Engineer: The target is an exosome protein from an unclassified member of the Euryarchaeota, possibly just one domain of it. Its site combines helical surface with loops and a short stretch of strand.

Target sequence: MGVHRLELRAHCSAIDDLAVIRNGIGKLVGEETTITEKVDKSWHGAPQTNFSLEITRKKDVRFVISQLGYECLSTLLKEDILSRIDERNVIHLRLSLAELCCGRIEISEPRKREPCIKLKIKLEVYPGQSVEDIAIECLQDAISSYEN

Starting minibinder, 67 residues: GNEELEKELIKEYNKLEKKYAKYIKKVRKLASQSLISYKEYVRQLFKVRKDFEEELEELLEEFEESN

Modelled complex:
Amino acid sequence: MGVHRLELRAHCSAIDDLAVIRNGIGKLVGEETTITEKVDKSWHGAPQTNFSLEITRKKDVRFVISQLGYECLSTLLKEDILSRIDERNVIHLRLSLAELCCGRIEISEPRKREPCIKLKIKLEVYPGQSVEDIAIECLQDAISSYEN
Amino acid sequence: GNEELEKELIKEYNKLEKKYAKYIKKVRKLASQSLISYKEYVRQLFKVRKDFEEELEELLEEFEESN
Repeated sequence: MGVHRLELRAHCSAIDDLAVIRNGIGKLVGEETTITEKVDKSWHGAPQTNFSLEITRKKDVRFVISQLGYECLSTLLKEDILSRIDERNVIHLRLSLAELCCGRIEISEPRKREPCIKLKIKLEVYPGQSVEDIAIECLQDAISSYEN
Repeated sequence: GNEELEKELIKEYNKLEKKYAKYIKKVRKLASQSLISYKEYVRQLFKVRKDFEEELEELLEEFEESN
């Protein structure tokens, strides 16, 4: 199961309830994971908050991947996962922020232009290995706990 | 950039933010009084955010058209 680390980022608007968003992220990544909150001023001077976190323990990364759930994992396995992997062996995934805050995992495509969280999952790929095969193996391992 | 146009844009943005902050405060009050569920509270928060962002996009388009 070749994962190295996971990064999560979310942008919060000036009118968002930060506690709601923090709670939604915490349920996905585990309540013990530290979330960094950086307050920046926008062009209009009002503060906006960006949430970020990094998970570097492989066990904890696998936990988050499993938290994506059966429907999300099935969708990823049915599509061309290579299309979500960049040249640095990182899977890029967006999830609907509103659904996450309601306790649901829903993949968000860029065309929706909705608030989302952005996940980056760095794969551990050694010379001679296929990044696609490693990614599929990681997703299959995660979904196996849901299948009977 | 035109400083007078930028000051006008910032002024209009602040009006929008105050307007939508009031809506959030009303929804939060309902939730704190248990008049709506947590799930409904979250739905309302993101509905208000969507409306805010749509109106903000319209404001930015007007600014670009008049520069």

How do they meet?

Analyst: The binder's first helix lies along target loops carrying Ala14, Ile15, Trp43, His44 and Ala46. Its second covers the target's Val20, Leu97, Ala98, Cys101, Cys102 and Pro115, and reaches Asp16 and Asp17. All structures and outcomes here are computed predictions, not laboratory measurements.

Engineer: What do Y20E and V42M do together in the opening round?

Analyst: The modelled interface deteriorates sharply. Binder Tyr20 grazes target Ile15, and binder Val42 sits against target Val20, Cys101 and Cys102. The variant cannot be placed reliably, so its contacts are unknown, and neither mutation can be blamed alone. The starting design remains the incumbent, the best so far, on which each round builds.

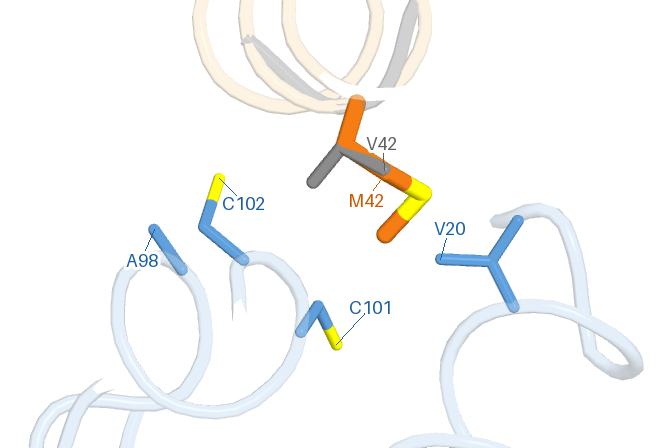
V42M, overlaid on the earlier pose near target Val20, Cys101 and Cys102, with the old side chain gray, the new orange and the target blue. Here and below, any dashes link polar atoms that lie close in one sampled model; the text follows the consensus of the predictions, so the two can differ.

Engineer: What about Y13N, in the first helix?

Analyst: The modelled interface improves, and Y13N is carried forward. Tyrosine leans on target His44 and Ala46, whereas asparagine touches His44 and hydrogen-bonds to its backbone. Binder Glu17 also gains a bond to the target's Ala46 backbone. A compact polar side chain probably lets the helix settle against this loop.

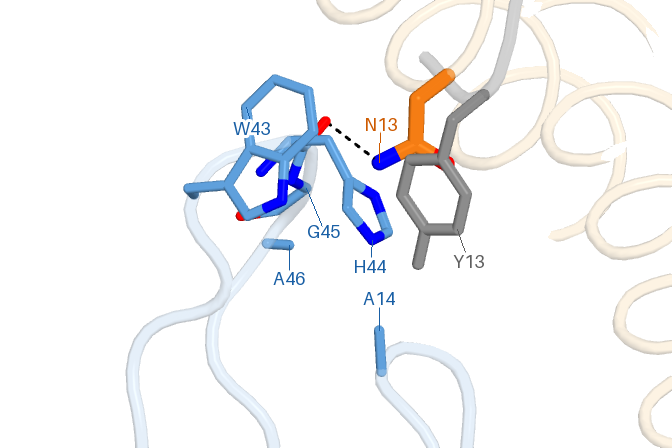
Y13N beside target His44, Gly45 and Ala46.

Engineer: And N13F at the same position?

Analyst: The modelled interface deteriorates, so Asn13 stays. Phenylalanine contacts target His44 and Ala46 as tyrosine does, but the bonds to both backbones disappear. Both rings trail asparagine, suggesting that this loop favors backbone hydrogen bonding over aromatic bulk.

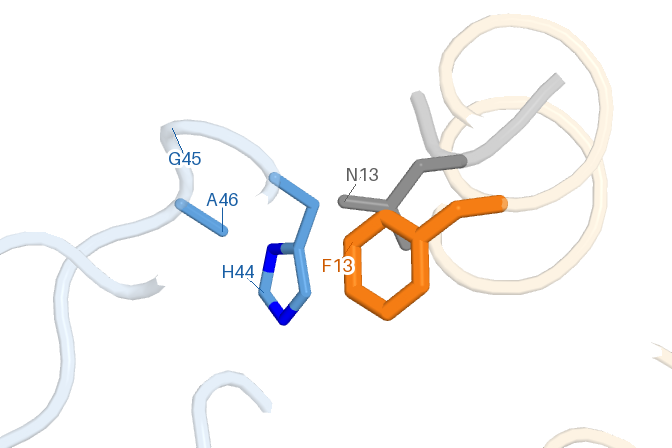
N13F beside target His44, Gly45 and Ala46.

Engineer: How do Y38D and F63Y fare, both in the second helix?

Analyst: With this pair the modelled interface deteriorates. Binder Tyr38 rests on target Val20, while aspartate finds no lasting partner. Either ring at binder position 63 meets target Trp43. Lost nonpolar contact at position 38 is a plausible cause, though the mutations are not separated.

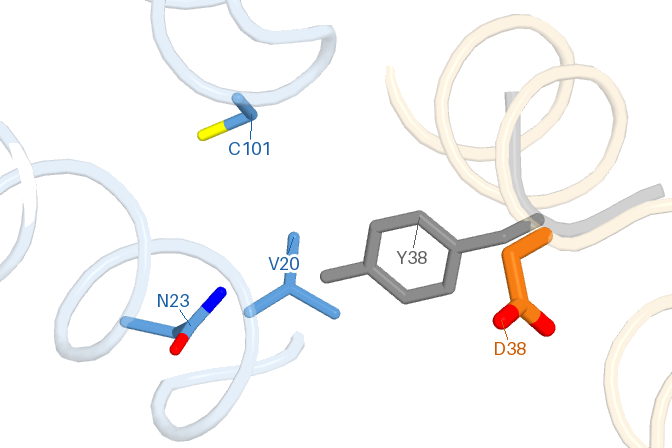
Y38D near target Val20, Asn23 and Cys101.

Engineer: What does Y20R do in the first helix?

Analyst: It makes the modelled interface deteriorate severely. Tyrosine's contact with target Ile15 gives way to a hydrogen bond to the target's Ala14 backbone and a salt bridge with its Asp16. Binder Arg49 meanwhile loses its own bridge to that aspartate. The new arginine may simply displace an existing partner while sacrificing hydrophobic contact.

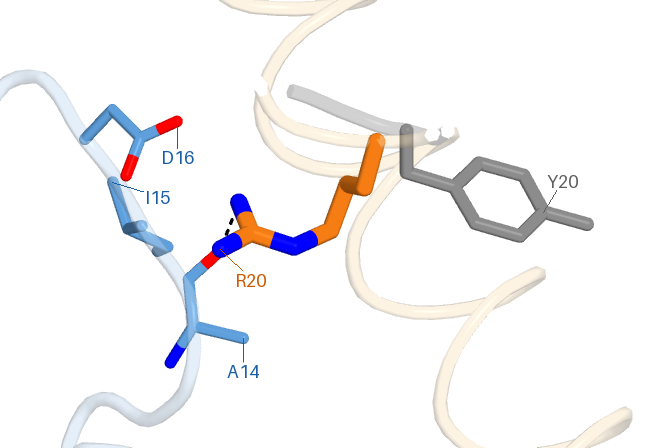
Y20R with target Ala14, Ile15 and Asp16.

Engineer: And V42G, in the second helix?

Analyst: The modelled interface deteriorates greatly, leaving no trustworthy placement. Valine nestles among target Val20, Cys101 and Cys102. Glycine has no side chain to fill that space and tends to loosen helices, and either effect could matter.

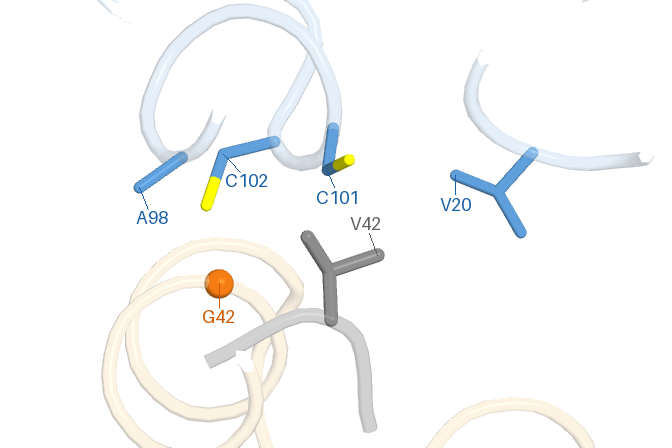
V42G facing target Val20, Ala98, Cys101 and Cys102.

Engineer: This round pairs E17T and K39I, one on each helix. What happens?

Analyst: The modelled interface improves, and both join the incumbent. Binder Thr17 still touches target Ala46, without glutamate's backbone bond. Binder Ile39 settles against target Cys102, which lysine only brushes. Isoleucine may suit that nonpolar surface, and it removes a positive charge near target Arg104, but the credit belongs to the pair.

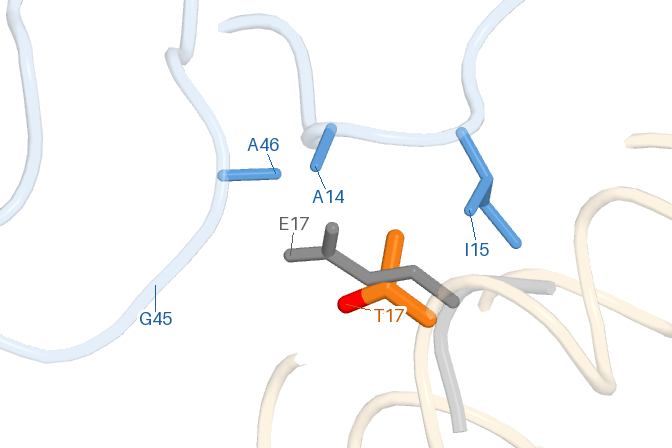
E17T near target Ala14, Ile15, Gly45 and Ala46.

Engineer: What comes of R49V, in the second helix?

Analyst: The modelled interface holds about level, and the incumbent keeps Arg49. Arginine contacts target Ser13 and Pro115 and forms a salt bridge with Asp16; valine lies against target Ile15 and Asp16. Binder Glu53 gains a hydrogen bond to target Ser13, so new contacts may offset the lost bridge.

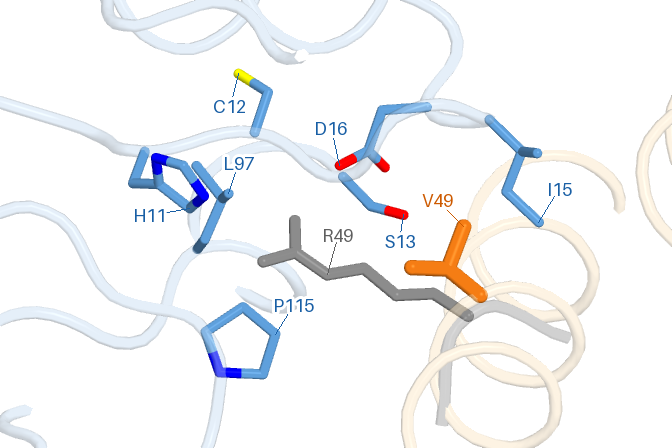
R49V among target Ser13, Ile15, Asp16 and Pro115.

Engineer: And E53Y, a turn further along?

Analyst: Here the modelled interface deteriorates. Tyrosine presses on target Ser13, which glutamate hardly reaches, while binder Glu6 loses contact with target Trp43. These contacts do not clearly explain the decline.

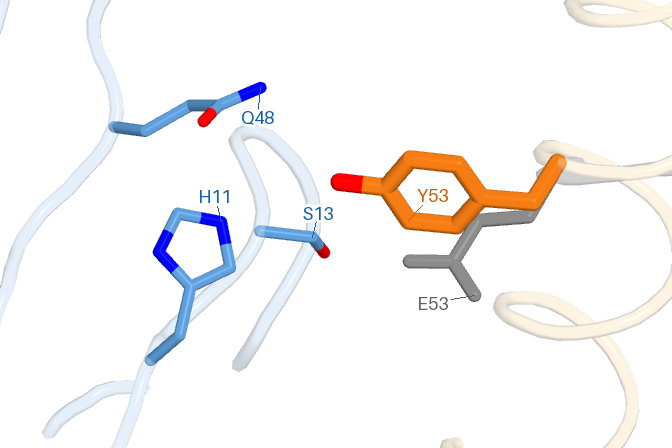
E53Y near target His11, Ser13 and Gln48.

Engineer: What about F46W with E57W, on that same helix?

Analyst: The modelled interface deteriorates. Binder Trp46 keeps phenylalanine's contacts with target Leu97, Ala98, Cys101 and Pro115 and adds Ile21. Binder Trp57 gives up glutamate's salt bridge with target Arg113 and finds no stable replacement. Either crowding or the lost charge pair could be responsible.

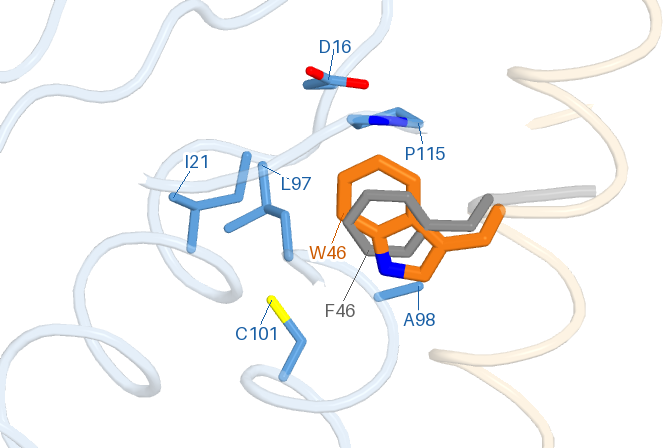
F46W among target Ile21, Leu97, Ala98, Cys101 and Pro115.

Engineer: How does L60Y do, toward the end of the second helix?

Analyst: The modelled interface is essentially unchanged, so the mutation is not kept. Leucine makes no persistent target contact, and tyrosine reaches target His44 without a predicted benefit.

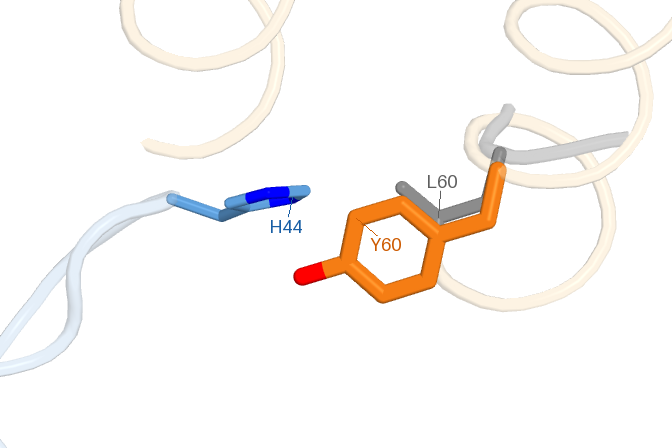
L60Y beside target His44.

Engineer: And F52Y, nearer the middle of that helix?

Analyst: It leaves the modelled interface much the same, and Phe52 stays. Both rings rest on target Ile15, so the added hydroxyl seems to be tolerated without contributing.

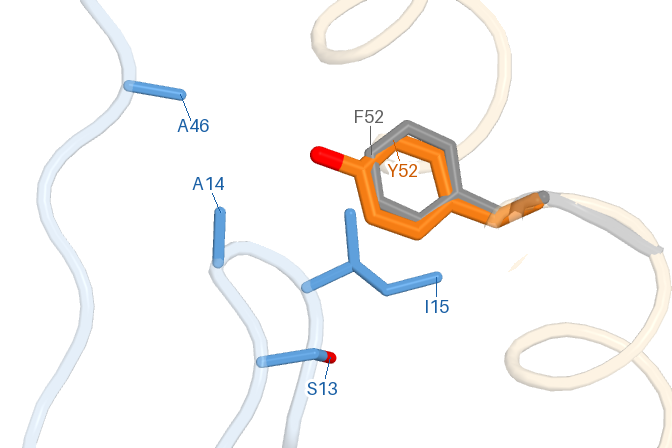
F52Y near target Ser13, Ala14, Ile15 and Ala46.

Engineer: What does the same exchange do as F46Y?

Analyst: The modelled interface deteriorates steeply. The ring still meets target Leu97, Ala98, Cys101 and Pro115, although binder Arg43 loses contact with target Cys102, and binder Leu45 with target Val20. Burying a hydroxyl in this nonpolar pocket is probably costly. A snug fit for phenylalanine would also agree with the tryptophan round.

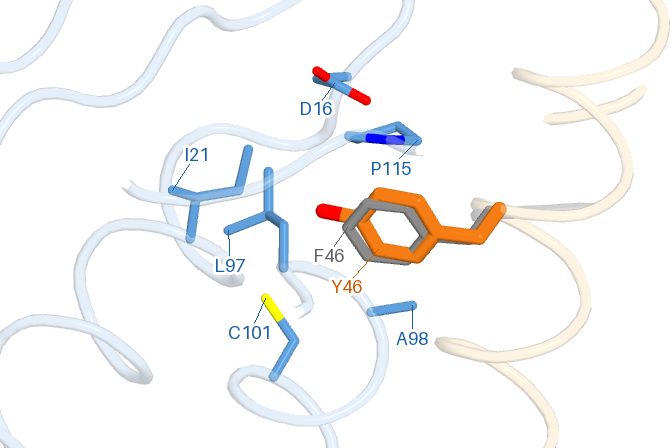
F46Y among target Leu97, Ala98, Cys101 and Pro115.

Engineer: What about S32Q, in the first helix?

Analyst: No real change appears in the modelled interface, and the incumbent stands. Neither serine nor glutamine steadily engages the target, which probably explains why.

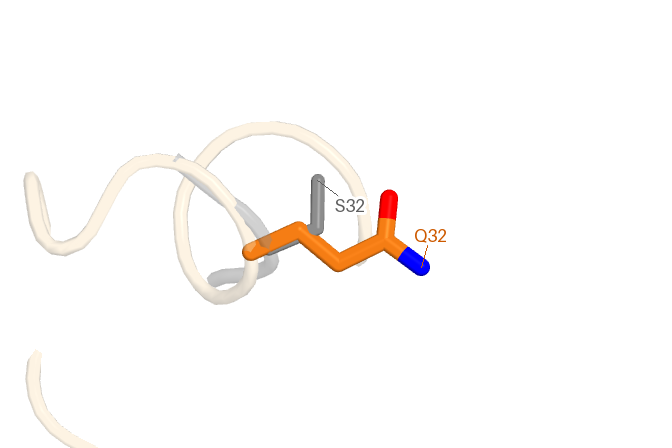
S32Q, with no target residue close enough to draw.

Engineer: And N14Q, on the same helix?

Analyst: The modelled interface stays about even, so Asn14 remains. Asparagine only skims target Gly45 and Ala46, and glutamine holds no contact, so there seems little to lose.

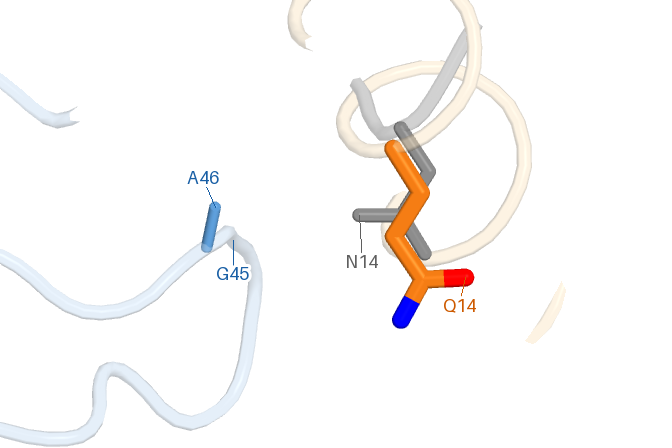
N14Q near target Gly45 and Ala46.

Engineer: What happens with I24R in the first helix, combined with L60Y?

Analyst: The modelled interface is again comparable, and neither is adopted. Binder Arg24 retains isoleucine's contact with target Ile15 and adds hydrogen bonds to the Ile15 and Asp16 backbones. Binder Tyr60, unlike leucine, touches and hydrogen-bonds to target His44. Such bonds may only repay the cost of taking polar groups out of water.

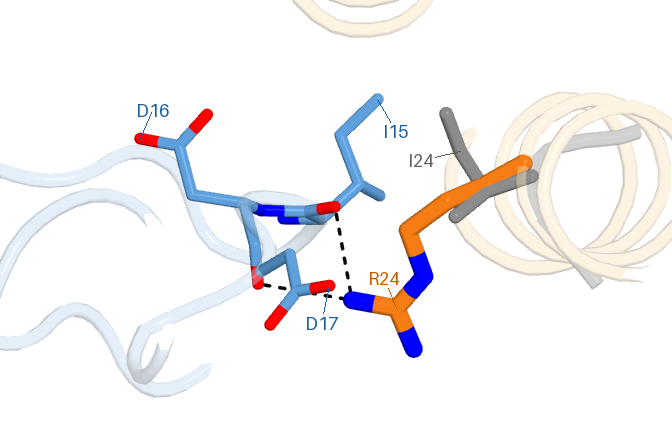
I24R with target Ile15, Asp16 and Asp17.

Engineer: Which design comes out best overall?

Analyst: The one carrying Y13N, E17T and K39I. Its modelled interface improves greatly over the start and is predicted with confidence.

Its sequence: GNEELEKELIKENNKLTKKYAKYIKKVRKLASQSLISYIEYVRQLFKVRKDFEEELEELLEEFEESN

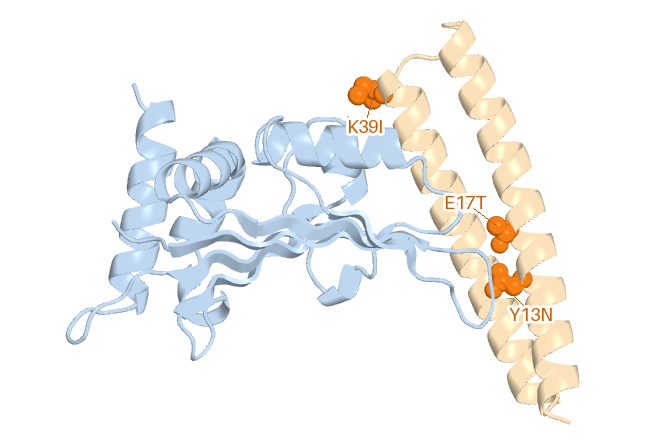
The whole final complex, with the target pale blue, the binder pale orange and the Y13N, E17T and K39I side chains as orange spheres.

Engineer: So what does this target want from a binder?

Analyst: The predictions favor a closely fitted nonpolar face on the second helix. Binder Val42 sits against target Val20, Cys101 and Cys102, and binder Phe46 fills the target pocket of Leu97, Ala98, Cys101 and Pro115. On the first helix, they favor a small polar residue, Asn13, bonding to the target's His44 backbone, and Tyr20 covering target Ile15. Binder Thr17 and Ile39 are favored as a pair, while the case for keeping Tyr38 and Glu57 also rests on paired mutations.

They disfavor aromatic rings at binder position 13, arginine at 20, glycine at 42, and tyrosine at 46 or 53. Binder positions 14, 24, 32, 49, 52 and 60 tolerate the substitutions tried, but extra contacts there bring no clear gain in predicted binding.